Client: Which surface of the target does this binder cover?

Consultant: A patch of strands and loops on aspartate 1-decarboxylase from Bacteroidota, mixing aromatic and charged side chains. All structures and binding effects here are computed rather than measured.

Client: The target sequence is: MKNYIHVLKSKIHRATVTQAELDYFGSITIDKNLMDATDIKPFEKVLITNMRNGARLETYALEGTPGTGEICMNGPSAHLVSPEDEILIMTFAMIPEEMASNHIPKVIFPADRNTRWDVYESQYH

The starting minibinder, 81 residues long, is: MSRREELLERIREVLEEMMEISHKTGKLDEIIYNLPSEVLKKVFQQKMIDDMVKYLEEKATDEEIEEVLEWAEEALEELRQ

Computed backbone of the complex, before any changes:
């Protein structure tokens, strides 16, 4: 009998929120370069946690303009964040349990208001 | 008013009501995660309802507009439950 587990697929670690907009359908708009660097797809479900206040929410990702550093919370979840907050943006995959030891998540550490990032390399751990 | 314009106006009305219900109840996420067509994905990539309607007006075929309206009316009905 095969067990499937949820593992971290992608993480954007401590991204800076650039905008929060109430009058939209709920989503998060993310600079396409950050999405490409972490393999986050349009409409993929993301888990967001806010470093300032501990808020946790789920929403879906929309592509933002590449190179702008845009991180915009859209819709009612915008009540849970403020511009300049640092957030974690995470995605998860379901994999067979026996594949867990070979799984490598895609993690980046944004800097310069999300316009550049360092990549976490776990192959030596 | 042309048929195309009538459909676009109805789509705007449905989307506005969907957004109102979504803001009150938090119910929308499962509908958005499972959009059945590329035209719908492109519509919901536009954040504002005005831009959603403008996208349809400028880029969609009449058949795609009918598809969007049919989907939207079914989604609204589910949200009202």
């Amino acid at each position: 009998m095969k067990n499937y587990i949820h593992v971290l697929k992608s993480k954007i670690h401590r991204a800076t929120v650039t905008q929060a907009e109430l009058d939209y359908f709920g989503s998060i708009t993310i600079d396409k370069n950050l999405m490409d660097a972490t393999d986050i797809k349009p409409f993929e479900k993301v888990l967001i946690t806010n470093m300032r206040n501990g808020a946790r929410l789920e929403t879906y990702a929309l592509e933002g303009t590449p190179g702008t550093g845009e991180i915009c919370m859209n819709g009612p979840s915008a009540h849970l964040v403020s511009p300049e907050d640092e957030i974690l943006i995470m995605t998860f995959a379901m994999i067979p349990e026996e594949m867990a030891s070979n799984h490598i998540p895609k993690v980046i550490f944004p800097a310069d208001r999300n316009t550049r990032w360092d990549v976490y390399e776990s192959q030596y751990h | 008013m042309s048929r195309r314009e009538e459909l676009l106006e109805r789509i705007r009305e449905v989307l506005e009501e969907m957004m109102e219900i979504s803001h009150k109840t938090g119910k929308l996420d499962e509908i958005i995660y499972n959009l059945p067509s590329e035209v719908l994905k492109k519509v919901f990539q536009q954040k504002m309802i005005d831009d959603m309607v403008k996208y349809l007006e400028e880029k969609a075929t009449d058949e795609e507009i009918e598809e969007v309206l049919e989907w939207a009316e079914e989604a609204l009905e589910e949200l009202r439950q």

Does a candidate with p.Asp29Val and p.Gln45Leu bind less or more avidly?

Consultant: Far less avidly, by prediction, so the start remains the parent sequence, our best so far. Binder Asp29 only grazes target Glu58, while Gln45 lies against target Leu62 and Glu63 and hydrogen-bonds to the latter's backbone. Leucine's side chain cannot make that bond, but the candidate has no reliable placement, and either mutation could be responsible.

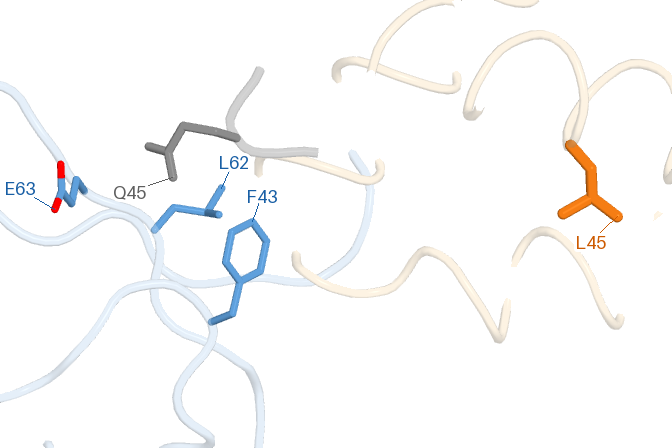
The p.Gln45Leu mutation is overlaid on the parent pose, with the old side chain gray, the new orange, and target Phe43, Leu62 and Glu63 blue. Here and below, any dashes link polar atoms that lie close in one sampled model; a bond that most other predictions lack is treated as absent in the text.

Client: Would p.Lys41Arg outcompete the parent sequence?

Consultant: Plausibly not; they are predicted to be evenly matched, so lysine stays. Both long, positive side chains rest against target Phe43.

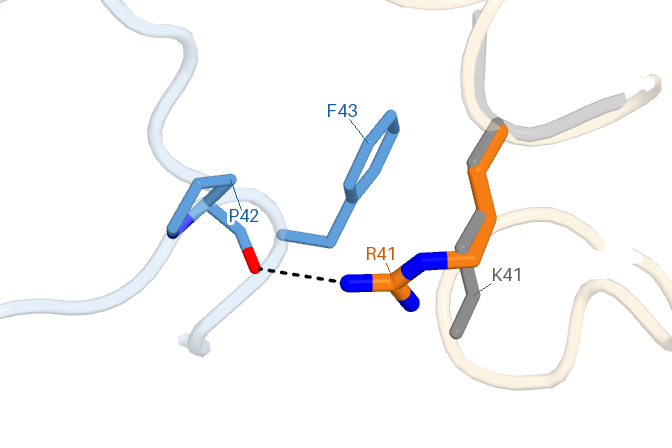
Here p.Lys41Arg appears beside target Pro42 and Phe43.

Client: What happens to binding with p.Lys41Leu?

Consultant: Predicted binding deteriorates sharply, and no dependable pose emerges. Since lysine and arginine both serve beside target Phe43, this helix 3 position may need length or charge that leucine lacks.

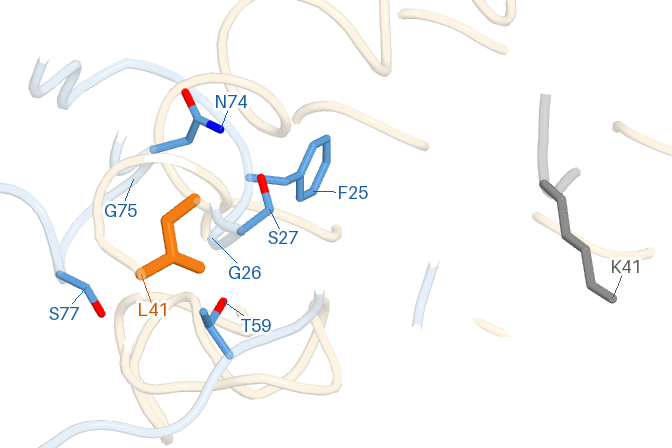
The p.Lys41Leu mutation is overlaid on the parent pose, with target Phe25, Thr59 and Asn74.

Client: Is p.Leu15Arg a gain-of-affinity mutation?

Consultant: No, it greatly reduces predicted affinity. Leu15 in binder helix 1 just brushes target Phe25; with arginine, the binder's placement becomes uncertain. A charge may disrupt the nonpolar surroundings of that ring.

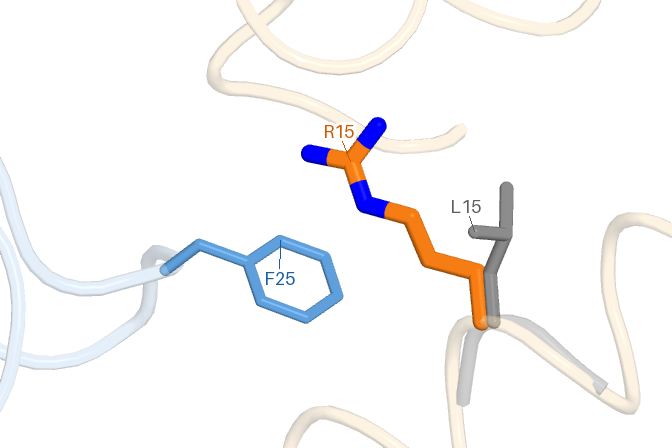
The p.Leu15Arg mutation is overlaid on the parent pose, with target Phe25.

Client: What does p.Met48Ala do to binding?

Consultant: It strengthens predicted binding and enters the parent sequence. This binder loop residue touches target Tyr24 before and after, so perhaps a small methyl group fits against the ring more easily than a long, flexible chain.

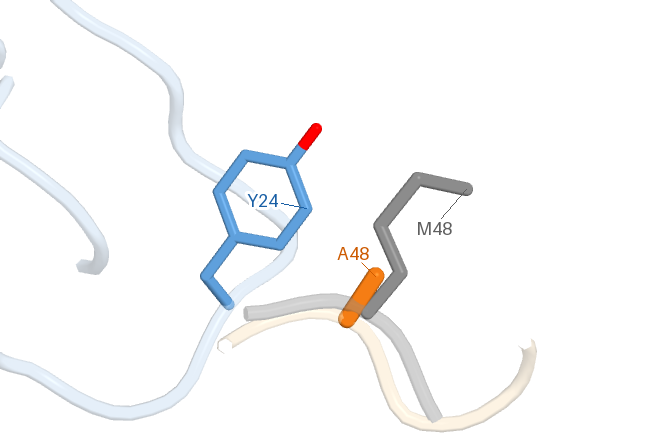
Here p.Met48Ala appears beside target Tyr24.

Client: What consequence does p.Tyr33Ala have?

Consultant: Essentially none for predicted binding, and tyrosine stays. From binder helix 2 it lies against target Lys45, Thr59 and Tyr60, whereas alanine makes no lasting contact. Those contacts apparently contribute little overall.

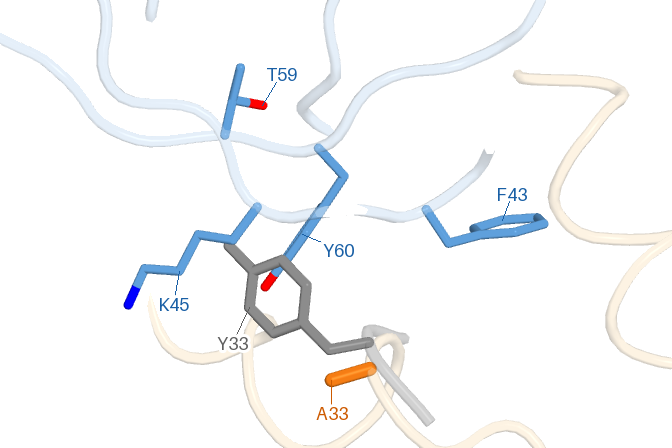
Here p.Tyr33Ala appears with target Lys45, Thr59 and Tyr60.

Client: Does the p.Gln45Tyr candidate bind less or more avidly than the parent sequence?

Consultant: Far less avidly, by prediction, with no trustworthy pose. Glutamine touches target Leu62 and bonds to the backbone of target Glu63; a bulky ring probably cannot stand in for its slim amide.

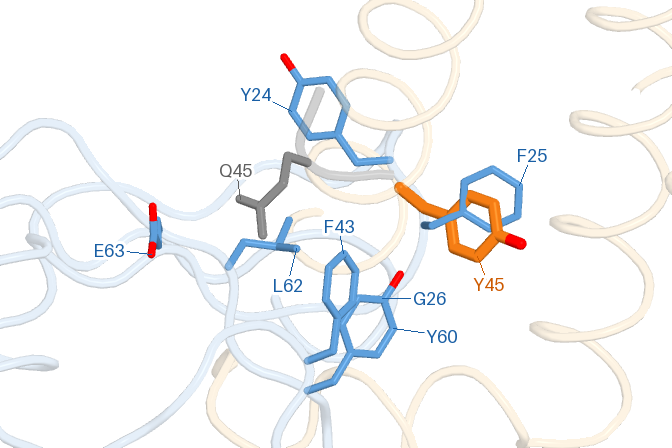
The p.Gln45Tyr mutation is overlaid on the parent pose, with target Phe43, Leu62 and Glu63.

Client: Would p.Met19Lys with p.Ile31Leu outcompete the parent sequence?

Consultant: Yes, it is predicted to, and both carry forward. Lys19 in helix 1 keeps methionine's packing against target Tyr24 and Phe25, while its charged tip adds a salt bridge to target Asp23. Neither residue at binder position 31 holds a target contact. Elsewhere, binder Asp29 meets target Tyr60, and binder Lys47 loses a salt bridge to target Glu21. The new bridge is a plausible cause, but neither mutation is tested alone.

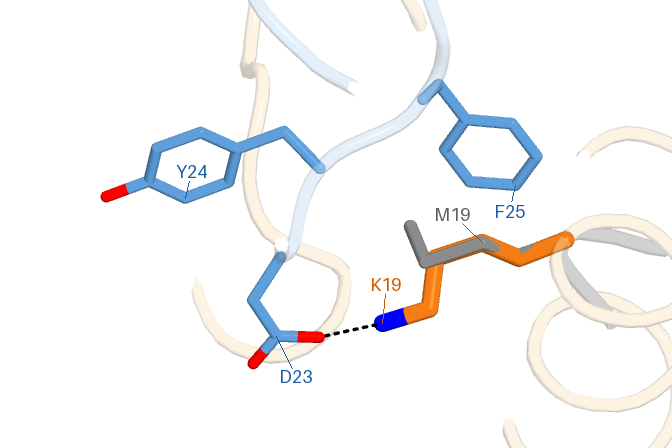
Here p.Met19Lys appears with target Asp23, Tyr24 and Phe25.

Client: What happens when the binder carries p.Leu15Phe and p.His23Met?

Consultant: Predicted binding deteriorates. Leu15 by now rests against target Phe25, which phenylalanine only skims. Methionine at 23, also in helix 1, keeps histidine's contact with target Pro76 but loses its hydrogen bond to the backbone of target Tyr24. Either loss could matter.

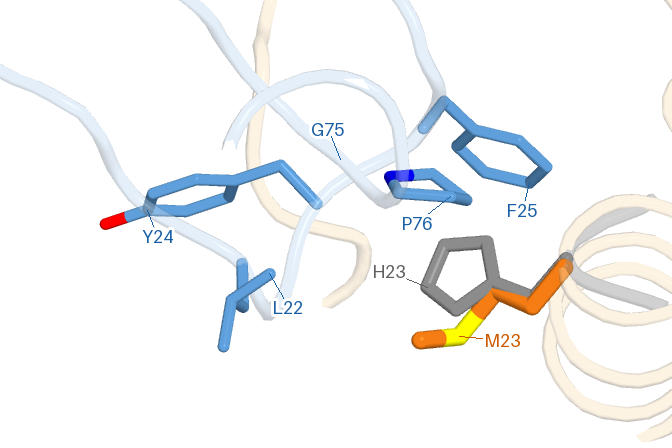
Here p.His23Met appears with target Tyr24 and Pro76.

Client: Does p.Leu15Arg with p.Ile49Leu gain affinity?

Consultant: No, predicted affinity falls steeply. Binder Leu15 and Ile49, from helix 4, both touch target Phe25, and the candidate cannot be placed reliably. Arginine alone does similar damage earlier, so this says little about Leu49.

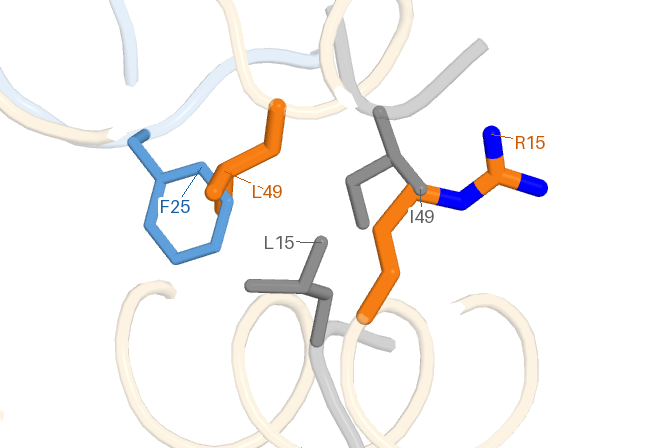
Both p.Ile49Leu and p.Leu15Arg are overlaid on the parent pose, with target Phe25.

Client: What does p.Gln46His do to binding?

Consultant: It strengthens modelled binding and joins the parent sequence. Neither residue at this loop position keeps contact with the target, but neighbouring Lys47 regains its salt bridge to target Glu21. The benefit may be indirect, through the shape of the loop.

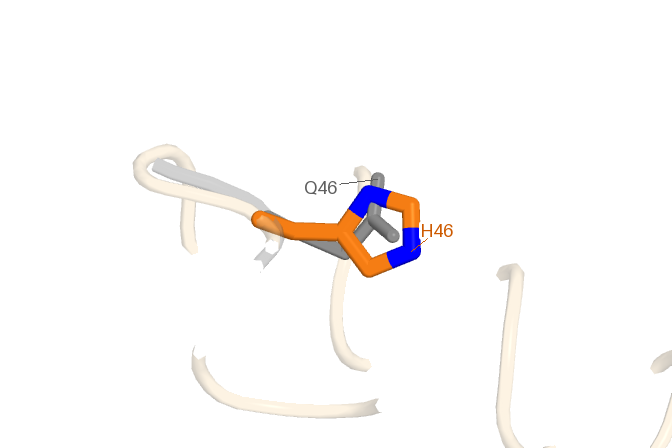
Here p.Gln46His appears with no target residue close enough to draw.

Client: What consequence do p.Asp29Glu and p.Phe44Ile have together?

Consultant: Predicted binding becomes much weaker. Phe44 in binder helix 3 spans target Phe25 and Phe43, while isoleucine reaches only Phe43. Glu29 keeps target Tyr60 and adds Thr59. Losing the link between two rings could be costly, though the mutations' effects are not separated.

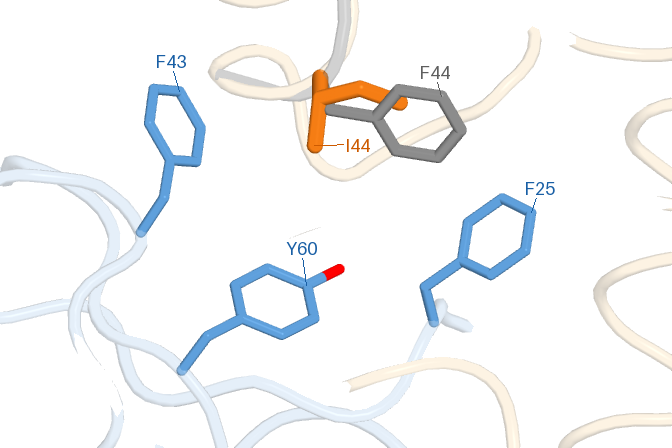
Here p.Phe44Ile appears with target Phe25, Phe43 and Tyr60.

Client: Does the p.Leu35Ser candidate bind less or more avidly?

Consultant: Far less avidly, by prediction. Leu35, in a binder loop, leans on target Phe43; with serine, no convincing complex forms in the model. A small polar group probably covers that ring poorly.

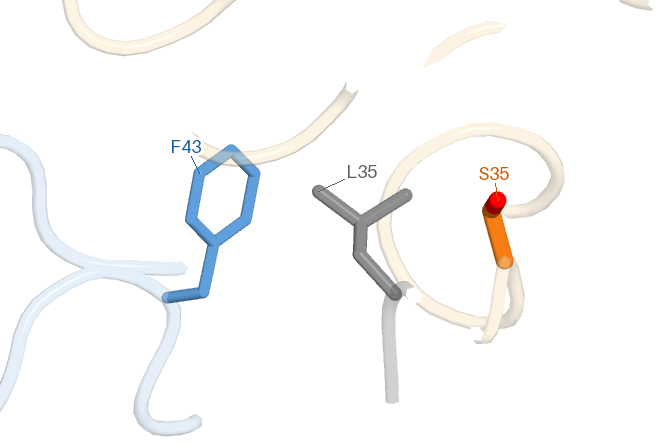
Here p.Leu35Ser appears beside target Phe43.

Client: Would p.Met18Glu outcompete the parent sequence?

Consultant: No, it is expected to lose. Met18 in helix 1 presses against target Phe25, which glutamate scarcely reaches. A carboxylate prefers water and is probably a poor partner for this nonpolar ring. Binder Tyr33 gains contact with target Thr59, without making up the difference.

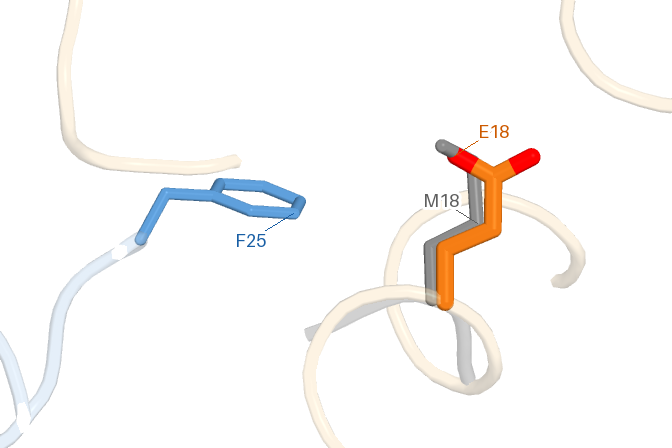
Here p.Met18Glu appears beside target Phe25.

Client: What happens to binding with p.Asp29Thr?

Consultant: Predicted binding deteriorates. This helix 2 position keeps its contact with target Tyr60 and even adds target Thr59, so the contacts do not explain the decline.

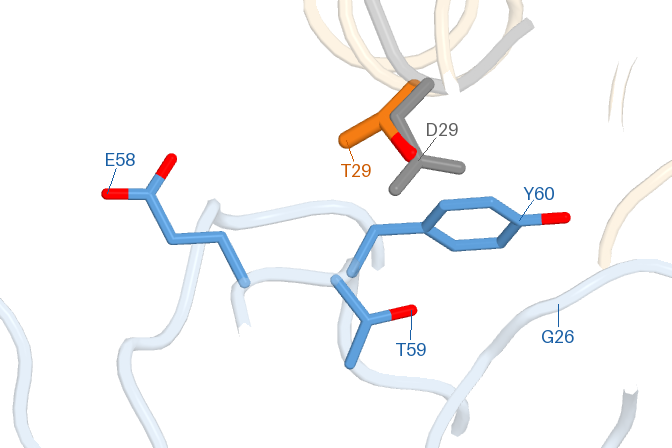
Here p.Asp29Thr appears with target Glu58, Thr59 and Tyr60.

Client: Is p.Ala48Arg a gain-of-affinity mutation?

Consultant: No, it reduces computed affinity, although both residues touch target Tyr24. With alanine ahead of both methionine and arginine, this loop position seems to prefer a small side chain.

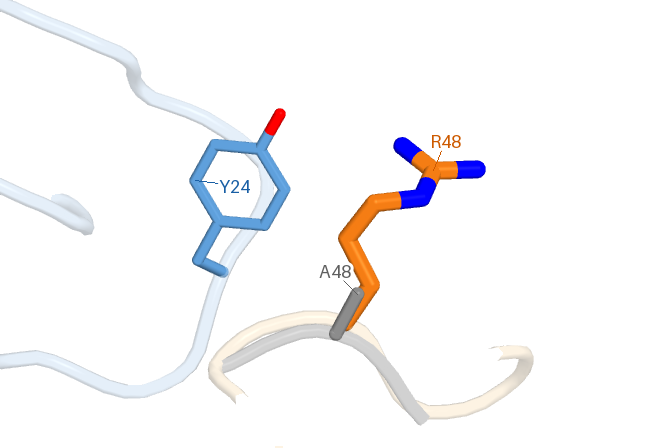
Here p.Ala48Arg appears beside target Tyr24.

Client: What do p.Asp29Glu and p.Ile32Leu do to binding?

Consultant: They greatly weaken predicted binding. Ile32 in helix 2 touches target Phe43 and Tyr60; leucine, equally large but differently branched, keeps only Tyr60. Glu29 again adds target Thr59. Shape at 32 may matter, but glutamate is present in both this pair and the earlier one, so it is also suspect.

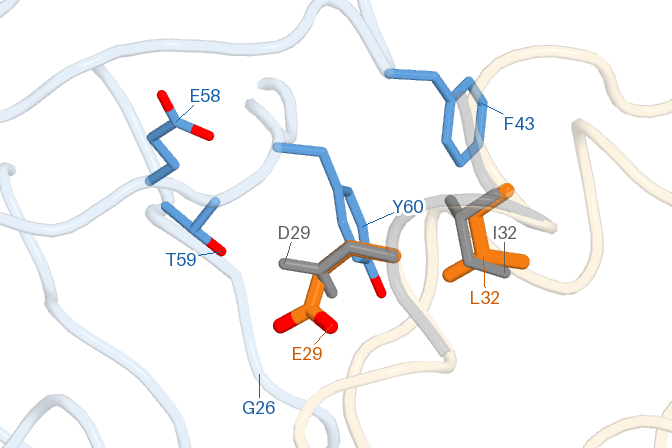
Here p.Asp29Glu and p.Ile32Leu appear with target Phe43, Thr59 and Tyr60.

Client: What consequence do p.Ile32Val and p.Lys47Tyr have?

Consultant: Modelled binding becomes much weaker. Valine keeps target Phe43 and Tyr60. Tyrosine in the binder loop still touches target Tyr24 and Asn74, but gives up lysine's salt bridge to target Glu21 and hydrogen bond to Asn74. It gains target Leu62 and a backbone-to-backbone bond with target Phe25, while binder Phe44 loses that ring. The lost contacts may outweigh the new ones, though neither mutation is isolated.

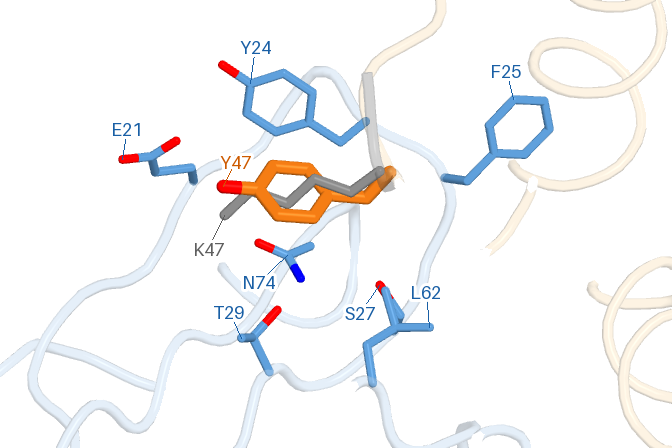
Here p.Lys47Tyr appears with target Glu21, Tyr24, Phe25, Leu62 and Asn74.

Client: Does a candidate with p.Leu15Met and p.Ile32Thr bind less or more avidly?

Consultant: Far less avidly, by prediction. Methionine preserves the contact with target Phe25, but the smaller, more polar threonine loses target Phe43 and keeps only Tyr60. Binder Asp29 loses target Tyr60, and binder Gln45 gains target Phe43 while losing its bond to the target's Glu63 backbone. The changes suggest position 32 is involved, without proving it.

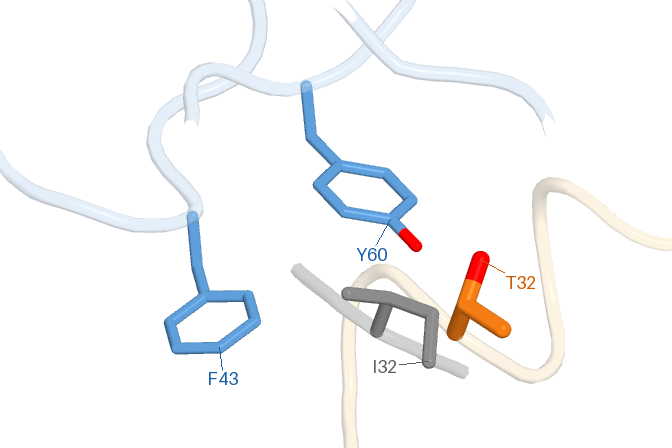
Here p.Ile32Thr appears with target Phe43 and Tyr60.

Client: Which design comes out best overall?

Consultant: The one carrying p.Met19Lys, p.Ile31Leu, p.Gln46His and p.Met48Ala. It is predicted to bind far better than the start, with a confidently modelled interface. Its sequence is: MSRREELLERIREVLEEMKEISHKTGKLDELIYNLPSEVLKKVFQHKAIDDMVKYLEEKATDEEIEEVLEWAEEALEELRQ

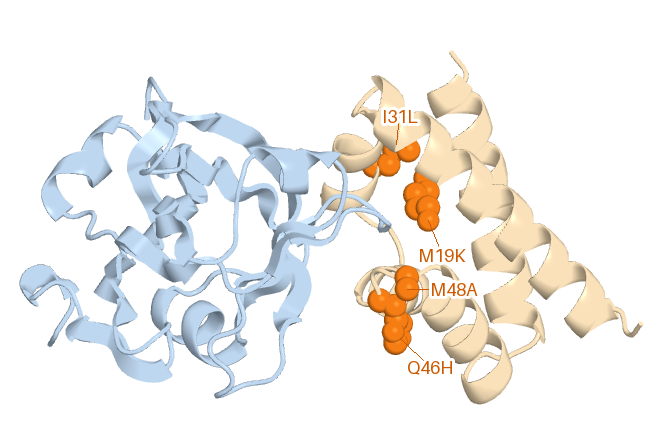
The final complex shows the target pale blue, the binder pale orange, and side chains differing from the start as orange spheres.

Client: What does this target want from a binder?

Consultant: The predictions favor nonpolar cover for its aromatic rings. Binder Leu15, Met18, Leu28, Ile49 and Met52 surround target Phe25. Binder Ile32, Leu35 and a long, positive residue at 41 meet target Phe43, and binder Phe44 spans both rings.

Around that core, the favored design pairs binder Lys19 and Lys47 with target Asp23 and Glu21, and uses binder His23 and Gln45 to hydrogen-bond to the target backbone. The predictions also prefer a small residue at binder position 48 and histidine at 46, while the ring at 33 appears dispensable.

They disfavor arginine at binder position 15, glutamate at 18, threonine at 29, serine at 35, leucine at 41, tyrosine at 45 and long side chains at 48. Replacing binder His23, Ile32, Phe44 or Lys47 also looks risky, although that evidence comes only from paired mutations.